User: The target is a Rieske 2Fe-2S domain-containing protein from Chloroflexota.

Target sequence: MTPEKQPSRRARSQRRIPVAPLSDFPPGTRMEVKVGRVLIAVFNVDGEFFALFGRCPHQSAPLSRGRLQGTVICNADTCWETQWAHEGEVLVCPGHGMEYNVRSGKAFGYDLKLRTYEVVVEDGQVIIVM

Starting minibinder: QLRVVSAELRRDENGQPILTVEFRDGDTQIRIELRRDPDDGSLVPSSIQIRPLPDNPEEILLEAFRIAAQIFRAAQ

Predicted structure:
């Protein structure tokens, strides 16, 4: 007999936090949502929504005020030449200029990842699932 | 035209290099911190500050990073 144990983290009830009507949240815009003490930055990137923990770990700068752009990479695959990459995916913190991939929350150059949140669009509403 | 104002190499607690380069281009000041990304070893900007902030930073950052990457490799 081979018992297969389901991993059991207690499932938490999900909260559904309305952000805005889709019509009020066009591509290239962002919003900031406060859920209790948690600040969440929500971005519409070309029709896709991404939500991240809204404060930069270095000095708590608000990430909703950051720029979205690309960044530079240089590695063996680029033959150590500077190449522009990740266009539209790089969130630059307004405090000290730390860079995050807005899709994954990964900080470039650090072993650090911001918490991300699921965003769904239902019945014309943008909703954070947490 | 970008001018290097300063370049400072330090190492983190694991001995990995961190390079900070400051540039000036007229009234614009640029500070870039370069590291190797721990996930894949890419040389990336871990910090970017530009003052005043341009509408499109791509061209100036490409030029600045090319210079900074050369300094980084020469310091290895």
């Amino acid at each position: 007999m081979t018992p297969e144990k389901q991993p059991s983290r207690r499932a938490r009830s999900q909260r559904r936090i309305p952000v805005a009507p889709l019509s009020d949240f066009p591509p290239g815009t962002r919003m900031e949502v406060k859920v209790g003490r948690v600040l969440i930055a929500v971005f519409n990137v070309d029709g896709e929504f991404f939500a991240l923990f809204g404060r930069c770990p270095h000095q708590s700068a608000p990430l909703s005020r950051g720029r979205l752009q690309g960044t530079v990479i240089c590695n063996a695959d680029t033959c150590w030449e500077t190449q522009w990459a990740h266009e539209g995916e790089v969130l630059v913190c307004p405090g000290h200029g730390m860079e995050y991939n807005v899709r994954s929350g990964k900080a470039f150059g650090y072993d650090l990842k911001l918490r991300t949140y699921e965003v769904v669009v239902e019945d014309g509403q943008v909703i954070i699932v947490m | 035209q970008l001018r290097v104002v300063s370049a400072e190499l330090r190492r983190d607690e694991n001995g990995q290099p961190i390079l900070t380069v400051e540039f000036r281009d007229g009234d614009t000041q640029i500070r870039i911190e370069l590291r190797r990304d721990p996930d894949d070893g890419s040389l990336v900007p871990s910090s970017i500050q530009i003052r005043p902030l341009p509408d499109n930073p791509e061209e100036i950052l490409l030029e600045a990073f090319r210079i900074a990457a050369q300094i980084f490799r020469a310091a290895q």

Expert: All structures and outcomes here are computed predictions, with no measurement behind them.

User: What does D37I do to the starting binder?

Expert: D37 forms a salt bridge with target K106 and a hydrogen bond to the backbone of target G109. Predicted affinity falls sharply. Isoleucine still touches G109 but can make neither polar interaction, and binder P38 loses its packing too, which together probably explain the drop. The starting design remains the reference.

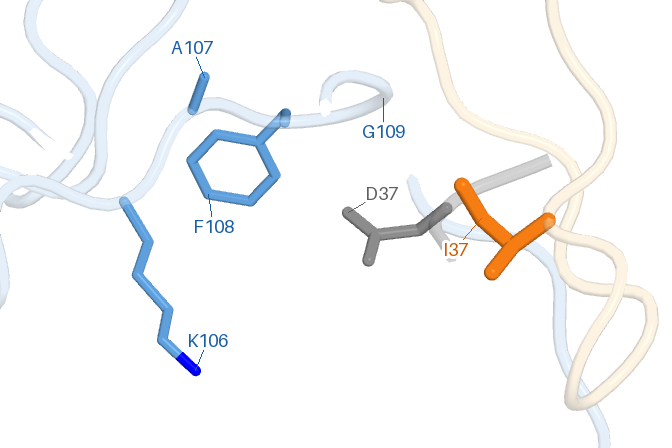
D37I beside target K106 and G109, with the old side chain gray, the new one orange and target residues blue. In every panel, a dashed line is a polar contact in that particular model; the text follows the consensus of the predictions, so the two can differ.

User: And L61V?

Expert: L61, on the binder's helix, rests against target W84. Predicted affinity holds steady. Valine reaches the same ring, so a smaller hydrophobic group seems sufficient. The reference keeps leucine.

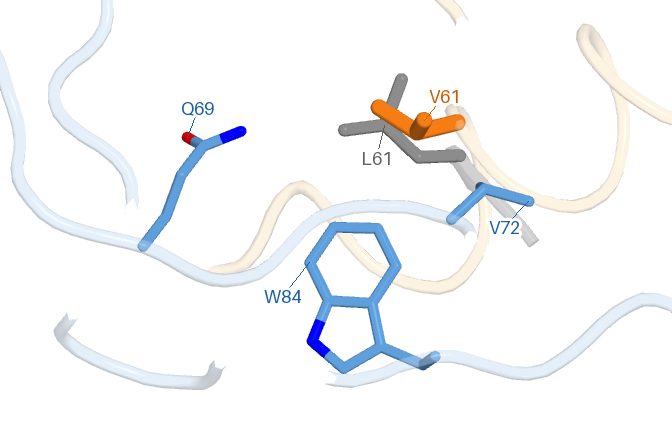
L61V near target Q69, V72 and W84.

User: What about S46G?

Expert: S46, in the binder's fourth strand, lies against target Y110. The variant is a better predicted binder and becomes the reference. Glycine only grazes the target, while binder R35 gains a hydrogen bond to the target's G109 backbone and binder S47 loses one to target H96. Removing the side chain may let the sheet settle differently.

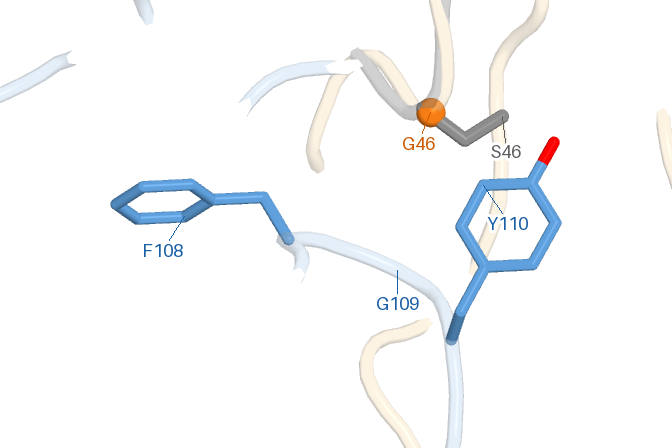
S46G beside target F108, G109 and Y110.

User: How does G41L fare?

Expert: G41, in the same strand, has no lasting target contact. Predicted affinity falls. Leucine finds no partner either, and binder D37 loses its salt bridge to target K106. Glycine may permit a backbone shape that positions D37.

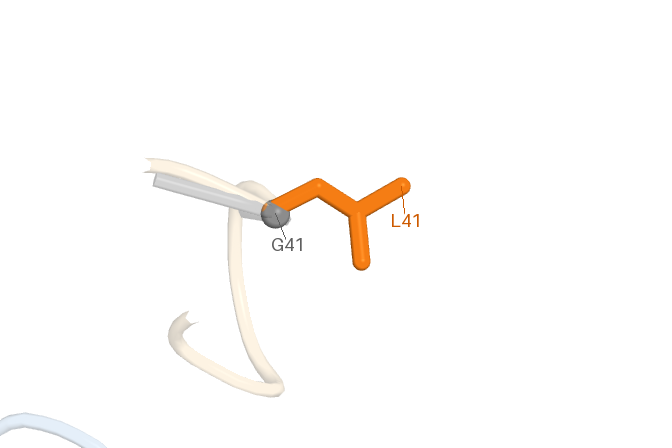
G41L, with no target residue close enough to draw.

User: What happens with Q49S?

Expert: Q49, further along that strand, touches target H96. Predicted affinity is much the same, so the reference stands. Serine gives up that contact while binder I48 picks up target V92, suggesting the loss is minor or offset.

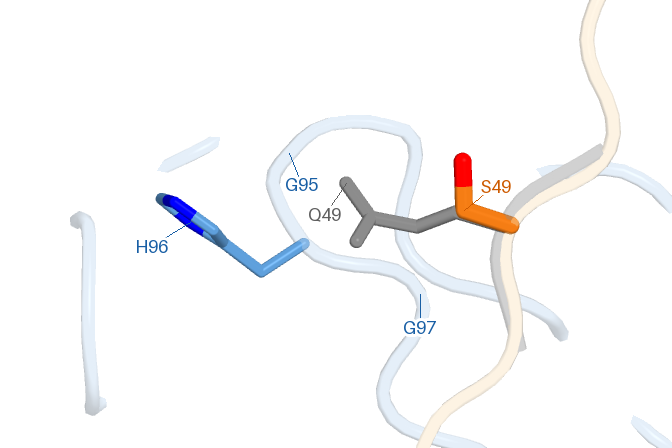
Q49S near target G95, H96 and G97.

User: And L61Y?

Expert: This again replaces the leucine against target W84, and predicted affinity stays level. Tyrosine keeps that contact, touches target T71 and hydrogen-bonds to target Q69 and E99. Binder P45 and I48 lose contact with E99, however, perhaps cancelling the gain. Leucine stays.

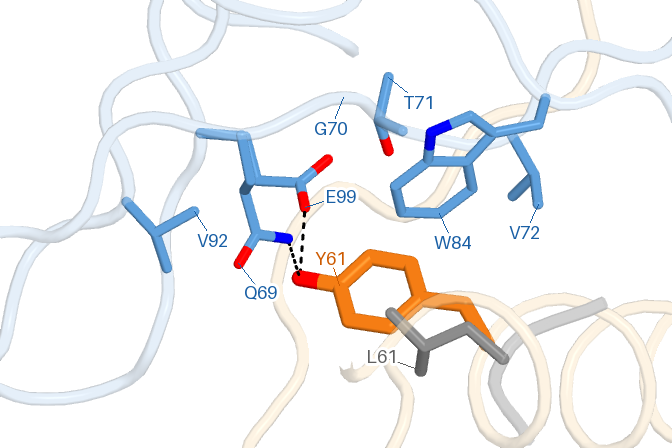
L61Y among target Q69, T71, W84 and E99.

User: What does L53Y do?

Expert: L53, in a binder loop, leans on target R67. Predicted affinity rises, making this the reference, with S46G retained. Tyrosine preserves the R67 contact and adds a hydrogen bond to target Q69. A ring with a polar tip probably suits this polar patch better than leucine.

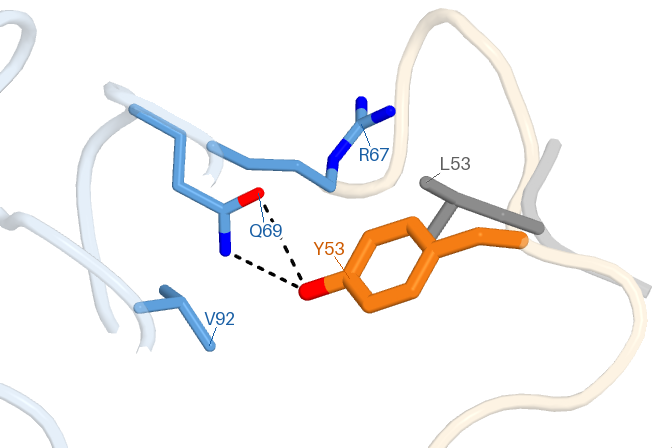
L53Y beside target R67, Q69 and V92.

User: How about Q29E/Y53L?

Expert: Q29, in the binder's third strand, has no persistent target partner, while Y53 engages target R67 and Q69. This is a poorer predicted binder. E29 adds no contact, leucine forfeits the Q69 bond, and binder D55 loses a backbone hydrogen bond to R67. The reversal at 53 is the likely cause, although Q29E may contribute.

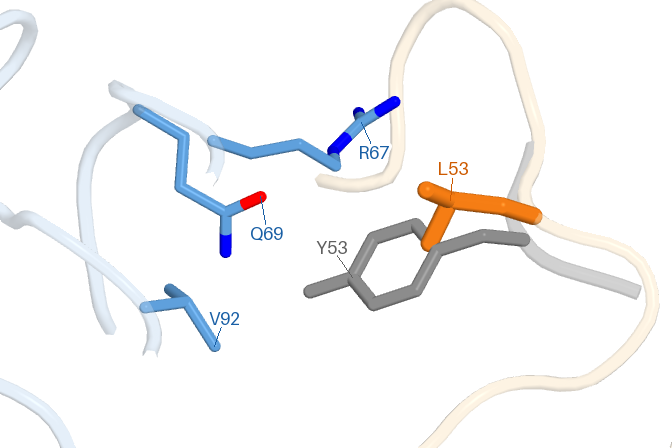
Y53L beside target R67, Q69 and V92.

User: And R35E/S42D?

Expert: In the binder's sheet, R35 lies against target G109 and Y110 and bonds to the G109 backbone, while S42 hydrogen-bonds to target N75. Predicted affinity falls steeply. D42 keeps its partner, but E35 trades the backbone bond for one to Y110, and binder V44 and P45 lose some packing. Extra negative charge near binder D37 and D39 may be unfavorable, though neither change is isolated.

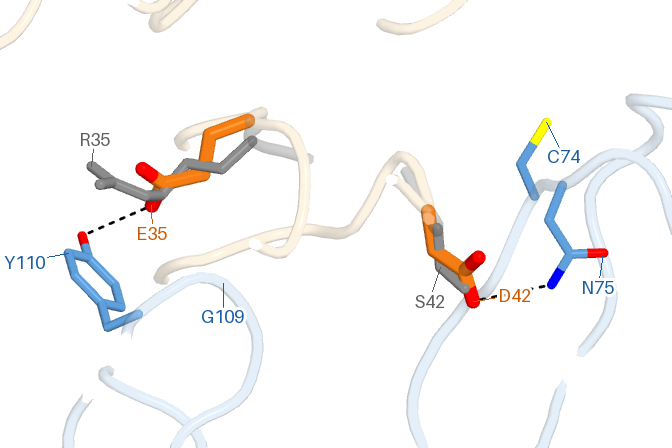
R35E/S42D with target C74, N75, G109 and Y110.

User: What comes of G46S/E58R?

Expert: Binder G46 skims the surface around target Y110, and E58, on the helix, touches target W84 near the like-charged target E87. Predicted affinity hardly moves, leaving the reference in place. R58 still touches W84, serine returns to Y110, and binder S47 regains its bond to target H96. Glycine's earlier advantage may depend on context, or be masked by E58R.

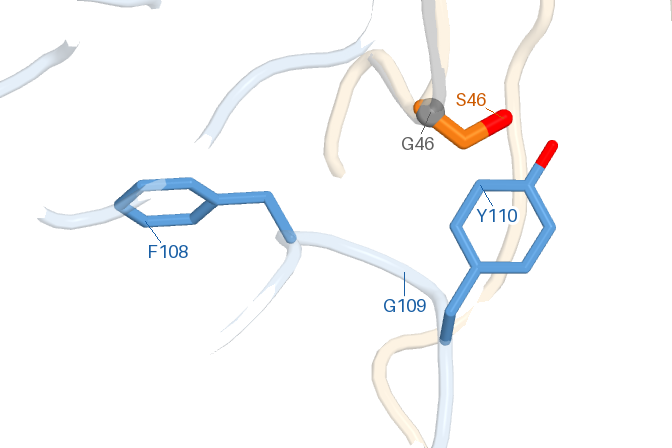
G46S beside target F108, G109 and Y110.

User: What about S47H/Q49T?

Expert: These fourth-strand residues touch target G97 and H96, respectively. The pair makes a poorer predicted binder. Threonine retains H96, while histidine spreads across target H96, G97, M98 and Y110, hydrogen-bonding to the last. These richer contacts do not explain the decline.

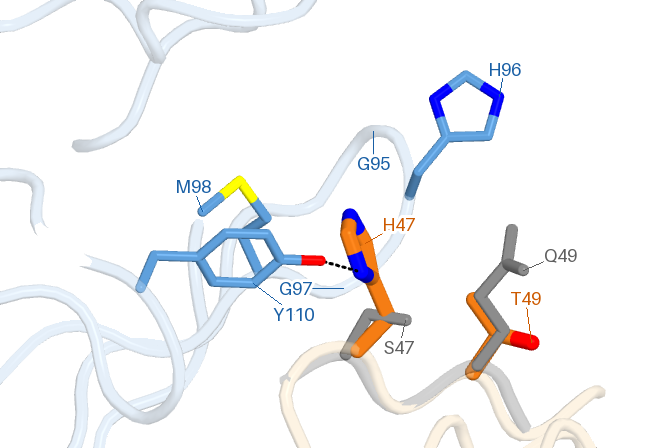
S47H/Q49T near target H96, G97, M98 and Y110.

User: And S47A?

Expert: Binder S47 sits against target G97. Predicted affinity is essentially unchanged, and serine stays. Alanine only brushes target H96, G97 and M98, so the hydroxyl appears dispensable here.

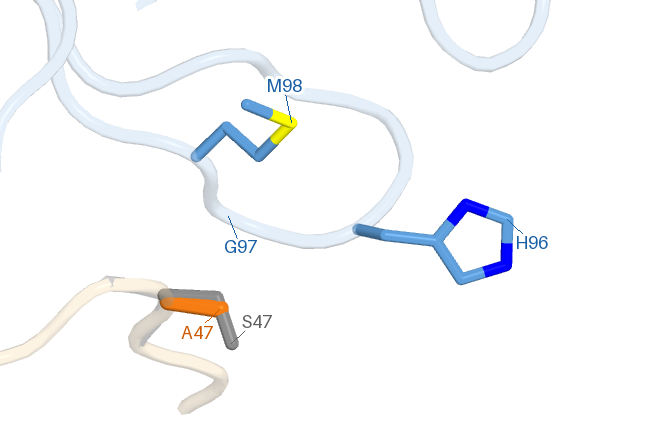
S47A beside target H96, G97 and M98.

User: What does E58R do alone?

Expert: Binder E58 meets target W84, close to target E87. No clear shift in predicted affinity follows, so the reference stands. Arginine keeps the W84 contact and removes the like-charge pairing, which apparently costs little. That also weakens the idea that E58R masks a penalty from G46S.

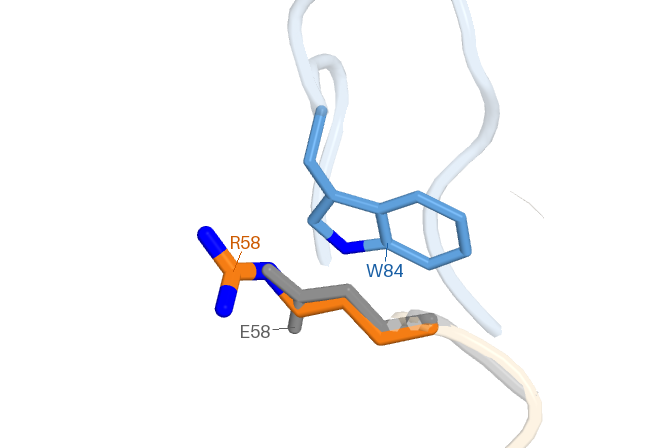
E58R beside target W84.

User: How does I48V/F65T fare?

Expert: Binder I48 pairs backbone to backbone with target G97 and touches target E99, while F65, on the helix, covers target V72, C74 and T82. Predicted affinity rises, and both changes join the reference. The smaller residues keep those contacts except C74. Binder S47 regains its bond to target H96 and binder P57 meets target Q69, though binder P45 and S47 shed some packing. Less bulk may improve the fit, but neither change can be credited alone.

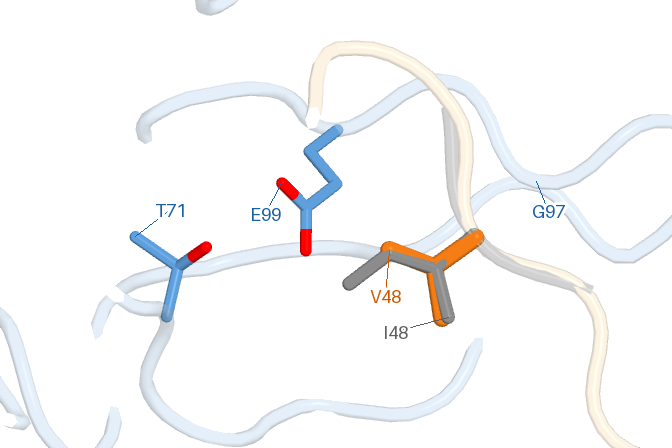
I48V near target T71, G97 and E99.

User: And R35W?

Expert: Binder R35 lies along target G109 and Y110, donating a hydrogen bond to the G109 backbone. With tryptophan, predicted affinity falls. The ring keeps the packing but loses the bond, and binder D37 and P38 also let go of G109. Both variants replacing R35 lack this bond, suggesting that it matters.

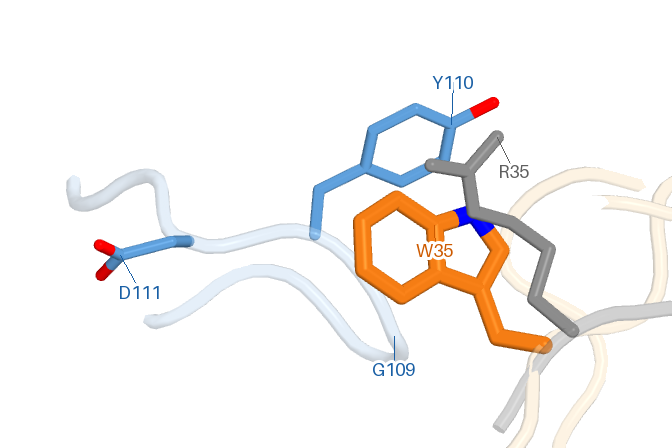
R35W beside target G109, Y110 and D111.

User: What happens with P38V/L43F?

Expert: Binder P38, in a loop, nestles against target G109, Y110 and D111, while L43, in the fourth strand, touches target C74 and pairs with its backbone. The result is a poorer predicted binder. Phenylalanine adds contact with target W80, but valine scarcely reaches D111, and binder D37 loses its hold on G109. Proline may be shaping the loop, although the two effects cannot be separated.

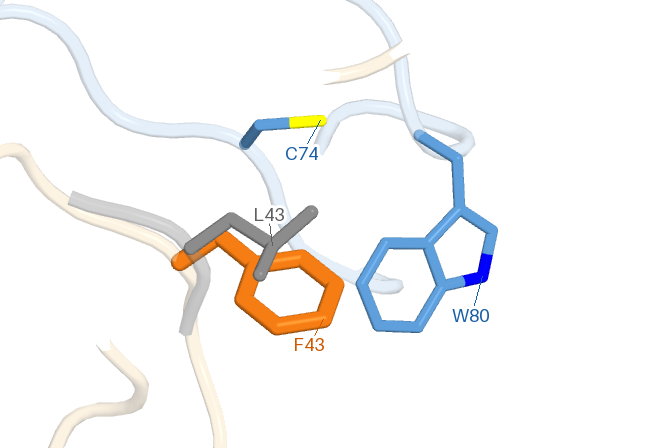
L43F beside target C74 and W80.

User: And E58R/L61F?

Expert: Both helix residues rest on target W84. Predicted affinity stays about where it is, and neither change is kept. Both replacements still touch W84, which seems to accept varied neighbors, while binder V48 and Y53 lose some packing.

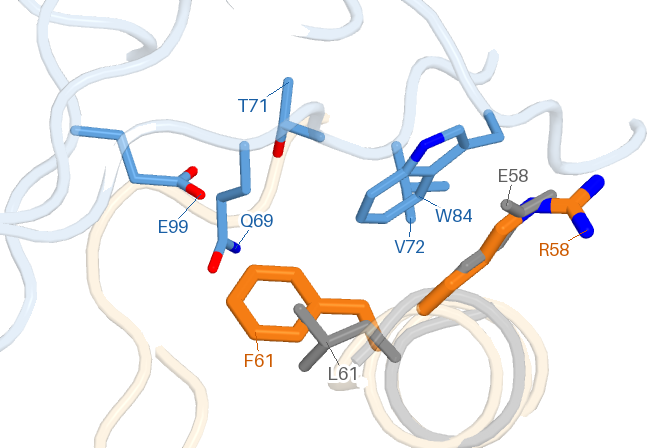
E58R/L61F near target Q69, V72, W84 and E99.

User: Which design is best overall?

Expert: The reference carrying S46G/I48V/L53Y/F65T is a far better predicted binder than the start, and its interface is modelled with confidence.

Final sequence: QLRVVSAELRRDENGQPILTVEFRDGDTQIRIELRRDPDDGSLVPGSVQIRPYPDNPEEILLEATRIAAQIFRAAQ

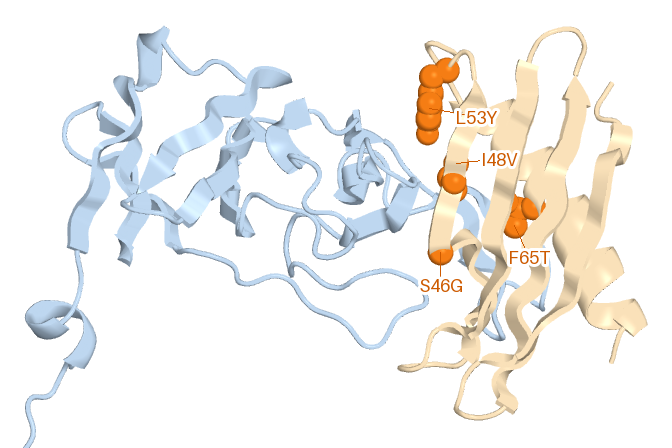
The final complex, with the target pale blue, the binder pale orange and changed side chains as orange spheres.

User: What does this target want from a binder?

Expert: The predictions favor a strand whose backbone pairs with target C74 and G97 through binder positions 43 and 48. Nearby, they favor binder R35 and D37 hydrogen-bonding to the target's G109 backbone, with proline at 38 and glycine at 41. Glycine at binder 46 helps in one setting, and tyrosine at 53 suits target R67 and Q69.

On the helix, binder 58, 61 and 62 cover target W84, with either charge tolerated at 58 and aliphatic or aromatic groups at 61. Valine at 48 and threonine at 65 are favored as a pair.

The predictions argue against hydrophobic replacements at binder 35, 37 and 41, and against the combinations R35E/S42D, S47H/Q49T and P38V/L43F. Added contacts alone do not reliably raise predicted affinity.